# Reworking a nanobody interface on a Desulfovibrionaceae 4Fe-4S protein

The starting design was a 125-residue nanobody (VHH), modelled with all three CDRs against a 4Fe-4S protein from Desulfovibrionaceae. Residues are numbered sequentially along each chain, without an antibody numbering scheme.

Target sequence: MGNESERTALRPVVHIDPARCLGCGQCLTSCPQRALTIRRGLAALADESWCDGLGRCLGHCSADALSLRTRPAAPFVPATGGRQ

Starting nanobody: QVQLVESGGGSVQAGGSLRLSCAASGSTLYILLLGWFRQAPGKEREGVAALLRESGSTYYADSVKGRFTVSLDNAKNTVYLQMNSLKPEDTALYYCAASEEVRRRDLRESRYSYWGQGTQVTVSA

Backbone model:
């Protein structure tokens, strides 16, 4: 029986509301961790472990589609820490 | 459930200072946004200051910028409002508020789910 001690952490992660998002891409450049991408015309997390939970993107969405909430998520991996 | 208890209110002469405290207890792990509101007699309740817990970012109403400072002691689960250069117009019942969700700039009271009972601040001329 395996031990999954690094599987998730309870931490803040950005949420993108697809019903509000306009697909404009403005939030992508606002994230110093480059956690956001465009998927099927809408903003999405490229990888949840890339979101640092600090909410720097929140002020760059005029459609109010971004919010920050605490949930189980993969532990944070900084951009400077060698990602794929 | 989150409980918020304000303290530190009182009477002070104009030009004086007060420091309000808000102790949070219960299931506080999910709280991301902390704020201060006030309601003067005959007025609508208004946002005063807010703090995003994770980044420490703050936002203030224009009427209090440069005079009030919001801060957080995570170890004590306590948010503070330092109020300097107080004016009679600052007289109000002051409320602490909290939320588990953050959107852009949240001084709107509808963004907050948890509220304290309030502490009175009275500033005499």
């Amino acid at each position: 029986m395996g031990n999954e001690s690094e599987r998730t952490a309870l931490r803040p992660v950005v949420h993108i509301d697809p019903a509000r998002c306009l697909g404009c891409g403005q939030c992508l450049t606002s994230c110093p961790q480059r956690a956001l991408t465009i998927r099927r015309g809408l903003a999405a997390l490229a990888d949840e472990s890339w979101c640092d939970g600090l909410g720097r993107c929140l002020g760059h969405c005029s459609a109010d589609a971004l919010s920050l909430r605490t949930r189980p998520a993969a532990p944070f991996v900084p951009a400077t820490g060698g990602r794929q | 459930q989150v409980q918020l208890v304000e303290s530190g209110g009182g009477s002070v002469q104009a030009g004086g200072s007060l420091r309000l405290s808000c102790a949070a207890s219960g299931s506080t792990l999910y709280i991301l946004l902390l704020g201060w509101f006030r309601q003067a007699p005959g007025k609508e309740r208004e946002g005063v200051a807010a703090l995003l817990r994770e980044s420490g970012s703050t936002y203030y109403a224009d009427s209090v910028k440069g005079r009030f400072t919001v801060s957080l002691d995570n170890a004590k689960n306590t948010v503070y409002l330092q109020m300097n250069s107080l004016k009679p117009e600052d007289t109000a019942l002051y409320y602490c508020a909290a939320s588990e969700e953050v959107r852009r700039r949240d001084l709107r009271e509808s963004r907050y789910s948890y509220w304290g009972q309030g502490t009175q601040v009275t500033v005499s001329a």

In CDR1, L29, Y30 and L32 lay against the target's strand residues L10, P12 and L68 to T70. In CDR2, E54 and S55 touched target P12 and L54, respectively. CDR3 ran alongside target S67 to R69 and reached its helical L58 and the C61 to D64 loop.

All structures and outcomes here were computed, so treat them as plausible predictions that no experiment has checked. Each mutant was built on, and compared with, the best design up to that point, which I call the reference.

## The strand face and the neighbouring loop

The first mutant combined L32S in CDR1 with R108T in CDR3. L32 had rested on target P12, L68 and R69, while R108 had no stable contact. The resulting binder was predicted to be much looser than the reference, and it could not be placed reliably. Losing leucine's nonpolar surface is the likelier cause, although the swaps were not separated.

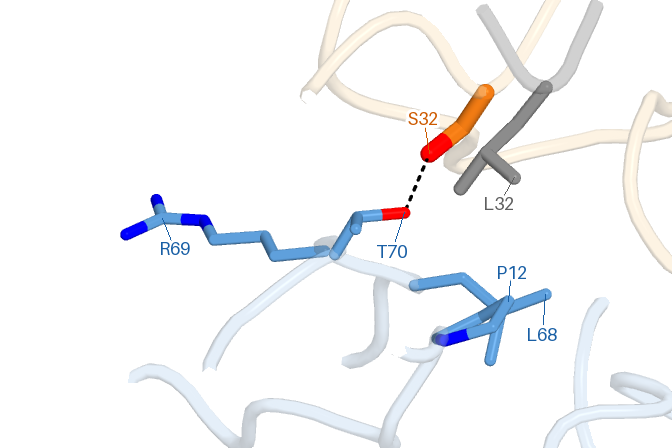
L32S near target P12, L68, R69 and T70, with the old side chain gray, the new one orange and target residues blue. Only one of the repeated predictions is pictured each time, with dashes for its possible hydrogen bonds; some don't hold up in repeat predictions, and the text doesn't count them.

Next came Y30H, R104K and D106K. Y30 had touched target L10 and T70, R104 had hydrogen-bonded to the backbone of target C61, and D106 had no lasting contact. Engineered into the reference, these swaps tightened predicted binding, and all were carried forward. H30 kept only T70, and K106 stayed free. K104 lay against target G59 and D64 and bonded to the C61 and S62 backbone, while binder R103 gained a salt bridge to D64. Lysine's compact ammonium group may suit those carbonyls, but the credit belongs to the set.

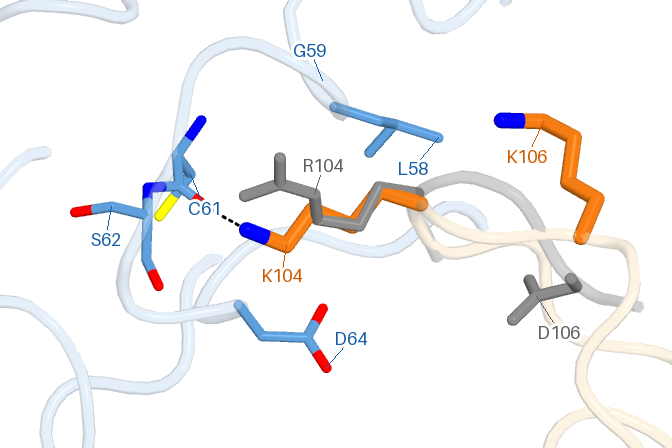
R104K and D106K, with target G59, C61, S62 and D64.

E101L and K104Y changed two CDR3 positions. E101 had touched target S67 and formed a salt bridge with R69, and K104 had bonded to the target loop. The binder ended up far worse in the prediction, with no dependable pose. Removing both charges plausibly cost it its polar anchors.

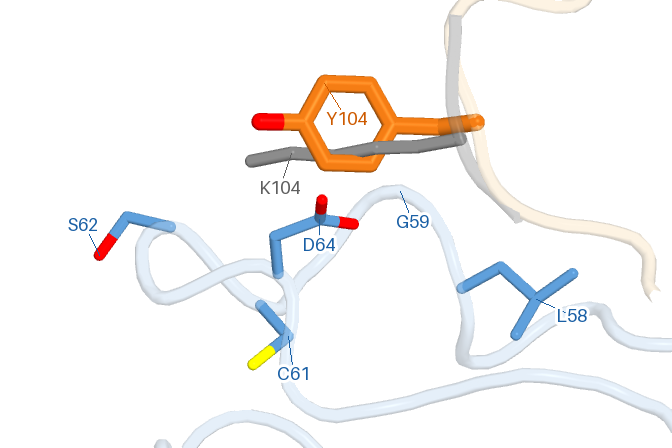
K104Y beside target L58, G59, C61, S62 and D64.

Another mutant carried E54L, V102L and R103N. Binder E54 had touched target P12. V102 had sat on target L58 and L68, sharing a backbone hydrogen bond with L68, and R103 had contacted S67 and both the backbone and carboxylate of D64. Predicted affinity was much lower, and the model found no convincing arrangement. Asparagine lacks arginine's reach and charge, and leucine may have crowded valine's site.

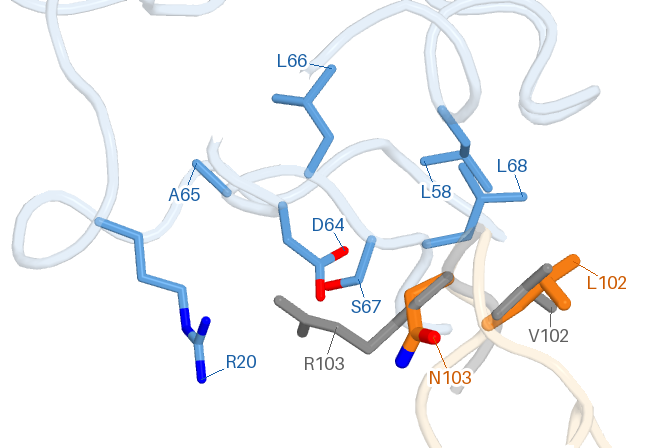
R103N and V102L among target L58, D64, S67 and L68.

L32P, S55G and V102P were evaluated together. Binder L32 and V102 had both leaned on target L68, while S55 only brushed target L54. The result was a far looser predicted binder whose position remained uncertain. Proline has no amide hydrogen and restricts the backbone, so it may have disturbed either loop, including the backbone pairing at 102.

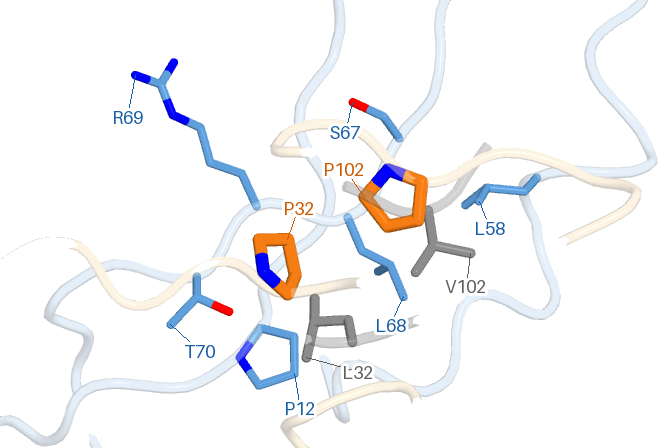
V102P and L32P, with target P12, L58, L68 and R69.

## CDR3 around target D64 and R69

H30Y restored the original tyrosine where histidine had touched target T70, and K104P replaced the lysine on the C61 to D64 loop. Put into the reference, the pair loosened modelled binding sharply. Y30 regained target L10, but P104 touched only L58, and binder R111 lost its salt bridge to D64. Proline cannot donate hydrogen bonds to the loop, which makes it the stronger suspect.

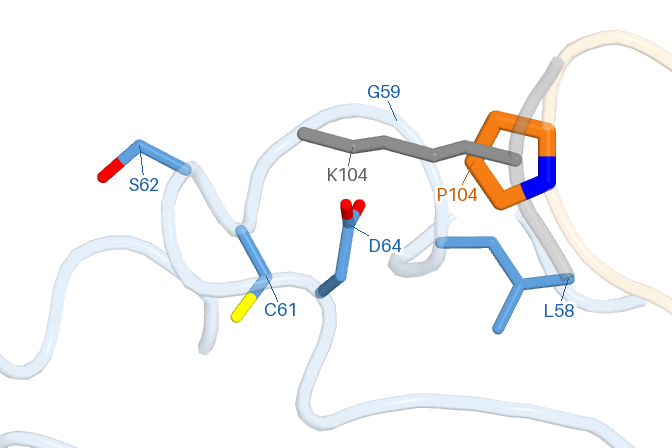
K104P near target L58, G59, C61, S62 and D64.

E101Q and R103W replaced the residues that formed salt bridges with target R69 and D64, respectively. As for this pair, the binder was expected to bind much worse. Q101 still hydrogen-bonded to R69, W103 kept only S67, and binder K104 slipped off D64. Neutral contacts apparently could not stand in for the charged ones.

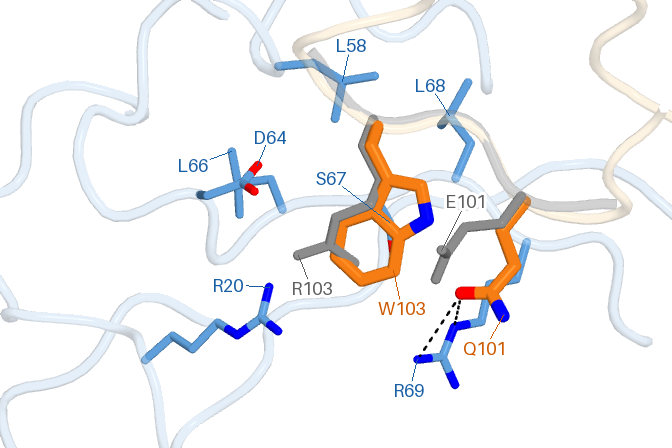
R103W and E101Q, with target D64, S67, L68 and R69.

## The CDR1 and CDR2 side and the CDR3 contacts

S57R changed a CDR2 serine that made no persistent contact. Predicted affinity was similar, and the reference was kept. The arginine found no partner either, suggesting that this position lies outside the working interface.

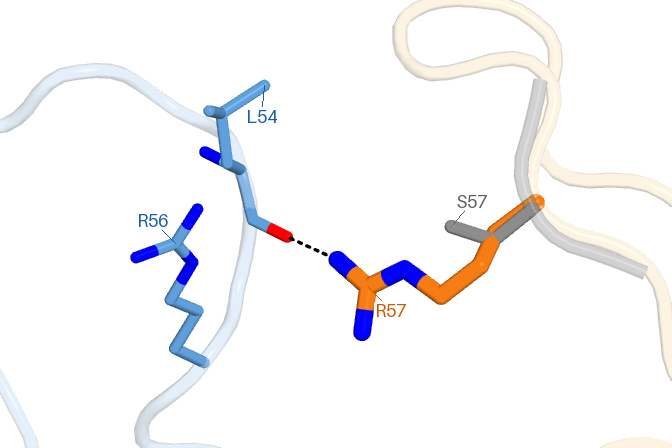
S57R with target L54 and R56.

The next swaps were L29F, L32V and R111Y. L29 had touched target L10, L32 had spanned P12, L68 and R69, and R111 had paired with D64. This gave a much looser binder in the model. F29 kept L10, but the shorter V32 reached only P12. Y111 hydrogen-bonded to D64, while binder R103 lost its salt bridge there and came close to the like-charged target R69. Both poorer packing and weaker charge pairing could have contributed.

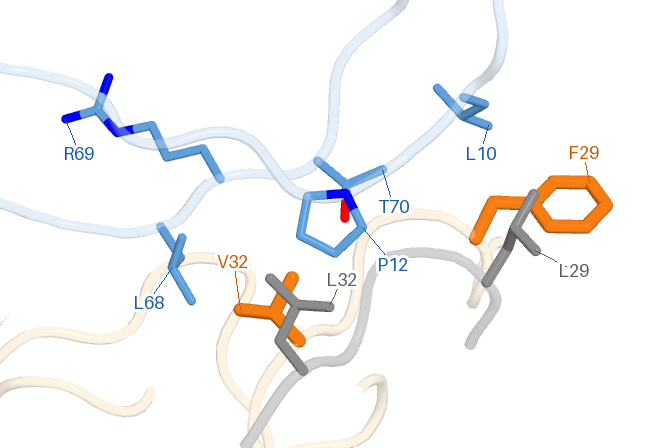
L32V and L29F against target L10, P12, L68 and R69.

I31T in CDR1 and R105N in CDR3 altered residues with no regular target contact. Introduced together, they left predicted binding about the same and were not adopted. Neither new side chain engaged the target, so sitting next to a contact residue did not seem to make a position important.

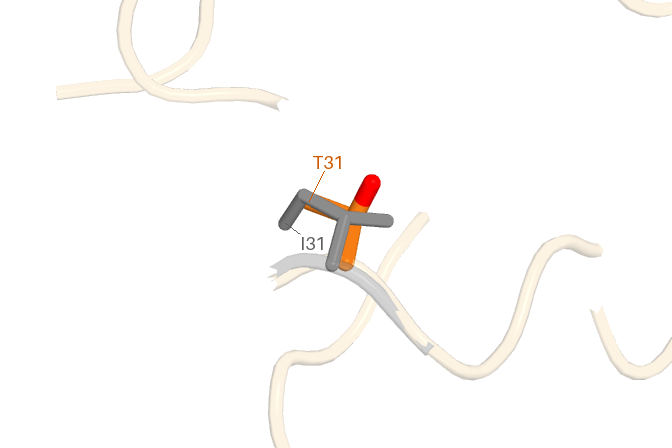
I31T, with no target residue near enough to be drawn.

L32F, E101T and R103F replaced the leucine on target P12 and L68 and the charged partners of target R69 and D64. The binder came out far worse computationally, with no trustworthy placement. Neither threonine nor phenylalanine can form a salt bridge, and the ring at 32 may also have fitted poorly.

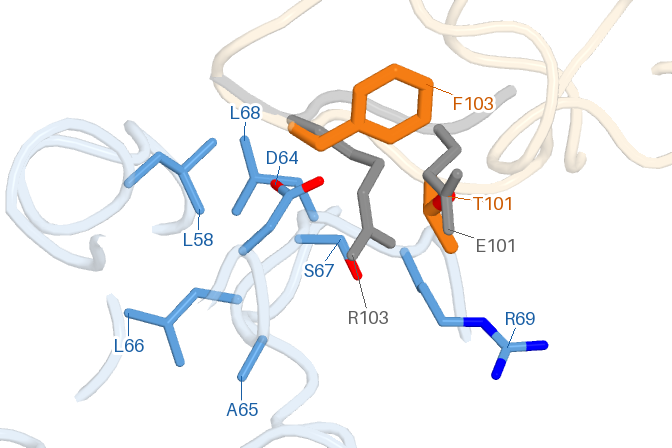
R103F and E101T, with target D64, S67, L68 and R69.

Then came E54H and K106Q. Binder E54 had rested on target P12, and K106 had no settled contact. Predicted affinity was higher, and this mutant became the reference. H54 stayed on P12, Q106 grazed target L58, and binder R103 moved near target R69. A histidine ring may suit proline better than a carboxylate does, but these small contact changes do not really explain the gain.

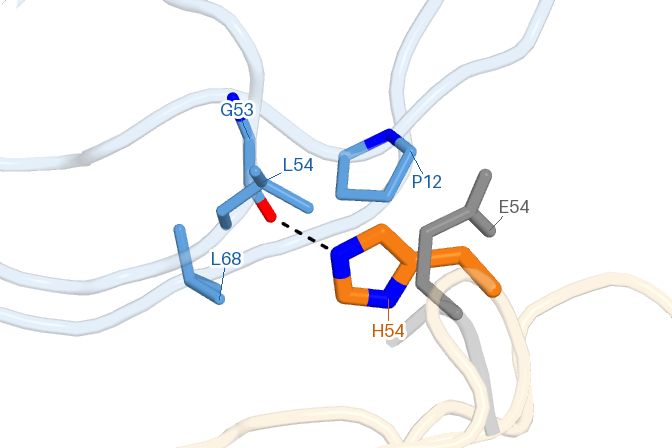
E54H near target P12, G53, L54 and L68.

S57R was evaluated again on this reference, where the serine still had no stable partner. The mutant was predicted to bind about as tightly and was set aside. R57 again did not engage the target.

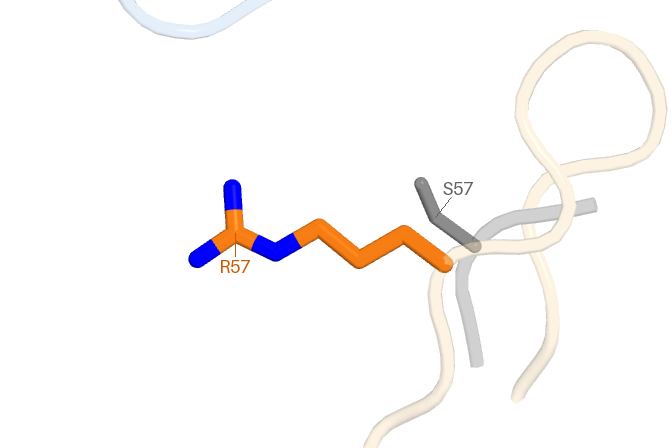
S57R, with no target residue within drawing range.

## The target loops and the R69 strand

H54Y, R103Y and K104T came as a set. H54 had touched target P12, and R103 had contacted S67 and the D64 backbone. K104 had lain along L58, G59 and D64 while bonding to C61. Built into the reference, the swaps greatly loosened predicted binding. Y54 kept P12 and Y103 lay on target L66 and S67, but T104 only skimmed the loop, and binder E101 lost S67. The missing backbone hydrogen bonds are a likely cause.

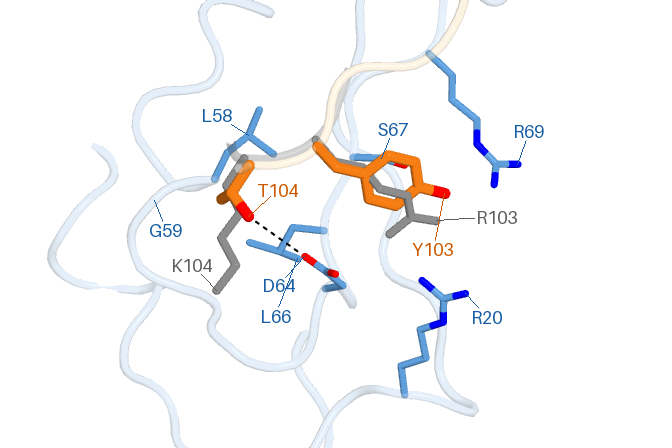
R103Y and K104T, with target L58, G59, D64, L66 and S67.

E101K, R103F and K104R changed the residues that bonded to target S67 and R69, to D64, and to C61, respectively. Here the binder ended up much worse in the model. K101 put a positive charge beside R69, and F103 kept only S67. R104 bonded to the C61 and S62 backbone and formed a salt bridge with D64, but that apparently could not offset the repulsion and lost bonds next door.

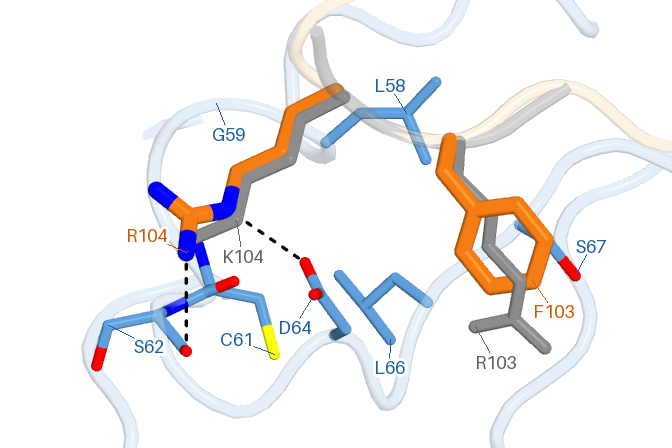
K104R and R103F, with target C61, S62, D64 and S67.

L52D was a single swap in CDR2, where the leucine had only grazed target L54. Computed affinity was higher, so it was carried forward. The new aspartate just brushed target L68. Binder H54 gained a hydrogen bond to the backbone of the target's own D52, while L32 lost contact with target R69 and E101 lost its hydrogen bond to S67. The benefit was probably indirect, perhaps through repositioning CDR2.

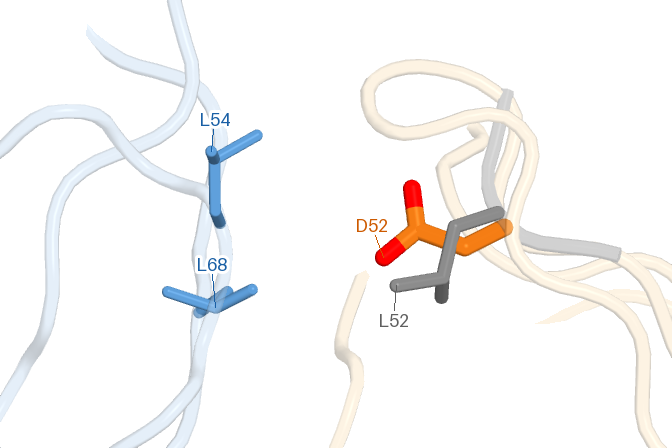
Binder L52D beside target L54 and L68.

L29R and E101D were evaluated as a pair. L29 had sat on target L10, and E101 had lain against S67 and R69, forming a salt bridge with the latter. The product was a far looser predicted binder. R29 made only glancing contact with L10 and T70. D101 kept the salt bridge but lost the packing, so glutamate's length may matter as well as its charge, though L29R could also explain the drop.

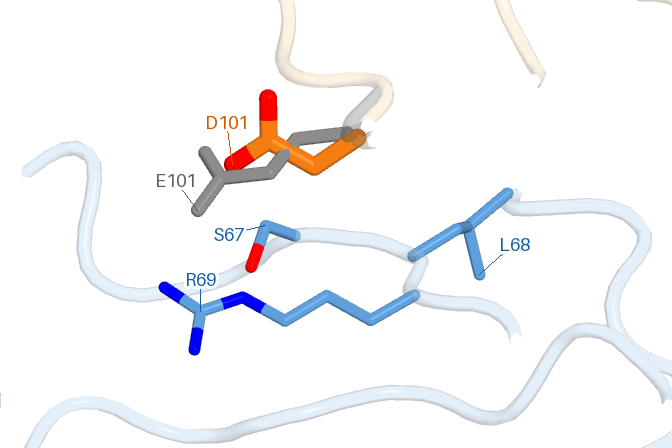
E101D next to target S67, L68 and R69.

H30L, R103F and R111S replaced the histidine on target T70 and both arginines paired with target D64. Added to the reference, they weakened modelled binding severely. L30 touched L10 and T70, F103 kept only S67, and S111 made no stable contact. Binder K104 and R105 took up salt bridges with D64, but V102 came off target L58. Substitute charges did not seem to make up for the original CDR3 arrangement.

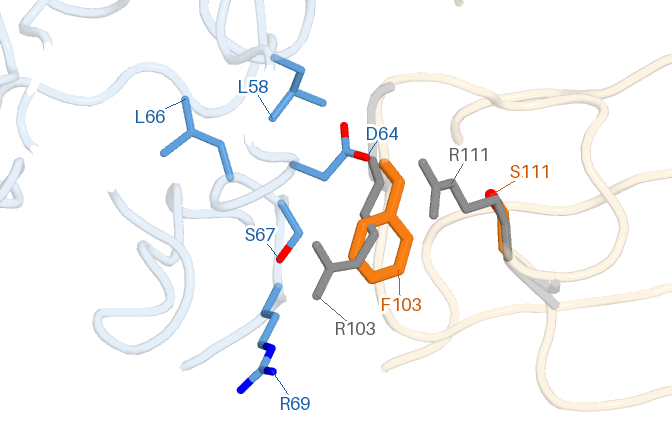
R103F and R111S, with target L58, D64, S67 and R69.

V102F, K104L and R111K changed the valine on target L58 and L68, the lysine bonded to C61, and an arginine paired with D64. With these, the binder was predicted to bind far worse. F102 kept valine's contacts and K111 kept the salt bridge, but L104 touched only L58. Binder H54 also lost its contacts with target D52 and G53. The lost loop bonding at 104 is the clearest suspect, although the bulkier F102 may have shifted the pose.

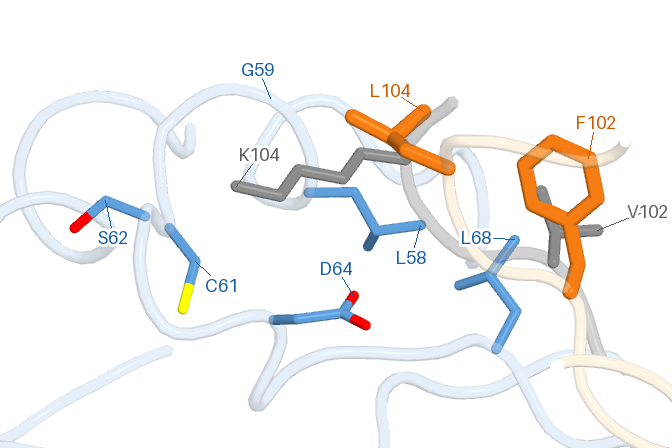
V102F and K104L, with target L58, G59, C61, D64 and L68.

## The assembled interface

The best design overall was the reference produced by L52D. It differed from the start by Y30H, L52D, E54H, R104K and D106Q, the last reached by way of lysine. It was predicted to bind far better than the start, with a confidently modelled interface.

Final nanobody: QVQLVESGGGSVQAGGSLRLSCAASGSTLHILLLGWFRQAPGKEREGVAALDRHSGSTYYADSVKGRFTVSLDNAKNTVYLQMNSLKPEDTALYYCAASEEVRKRQLRESRYSYWGQGTQVTVSA

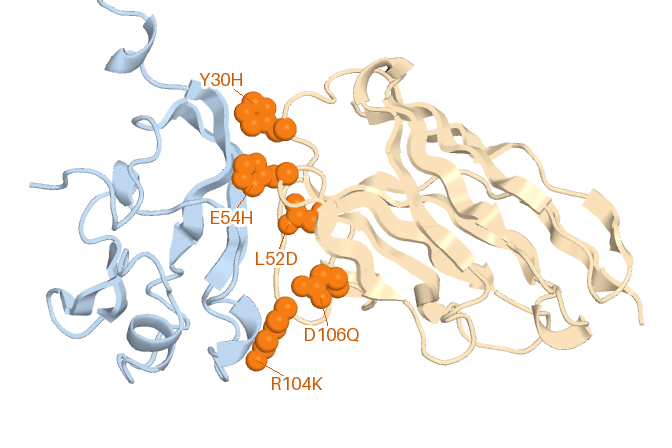
The whole final complex, with the target pale blue, the binder pale orange and side chains that differ from the start as orange spheres.

The predictions favor a CDR3 that combines backbone pairing with matched charges. That means glutamate at 101 for target S67 and R69, and a compact valine at 102 on target L58 and L68, its backbone bonded to L68. Arginines at 103 and 111 serve target D64, even though R103 sits near the target's positive R20 and R69. Position 104 suits a long, positive hydrogen-bond donor for the C61 backbone, with lysine in the best design.

Around that core, the predictions favor leucines at 29 and 32 for target L10, P12 and L68, histidine at 30 on T70, and binder D52 with H54 near target P12 and G53. Binder positions 31, 57 and 105 appeared indifferent to the swaps tried.

They argue against prolines at the contact positions, resizing L32 or V102, shortening or removing the acid at 101, and putting aromatic or other neutral residues at 103 or 104. These warnings all come from mutants with several swaps, so the overall pattern is firmer than the verdict on any one residue.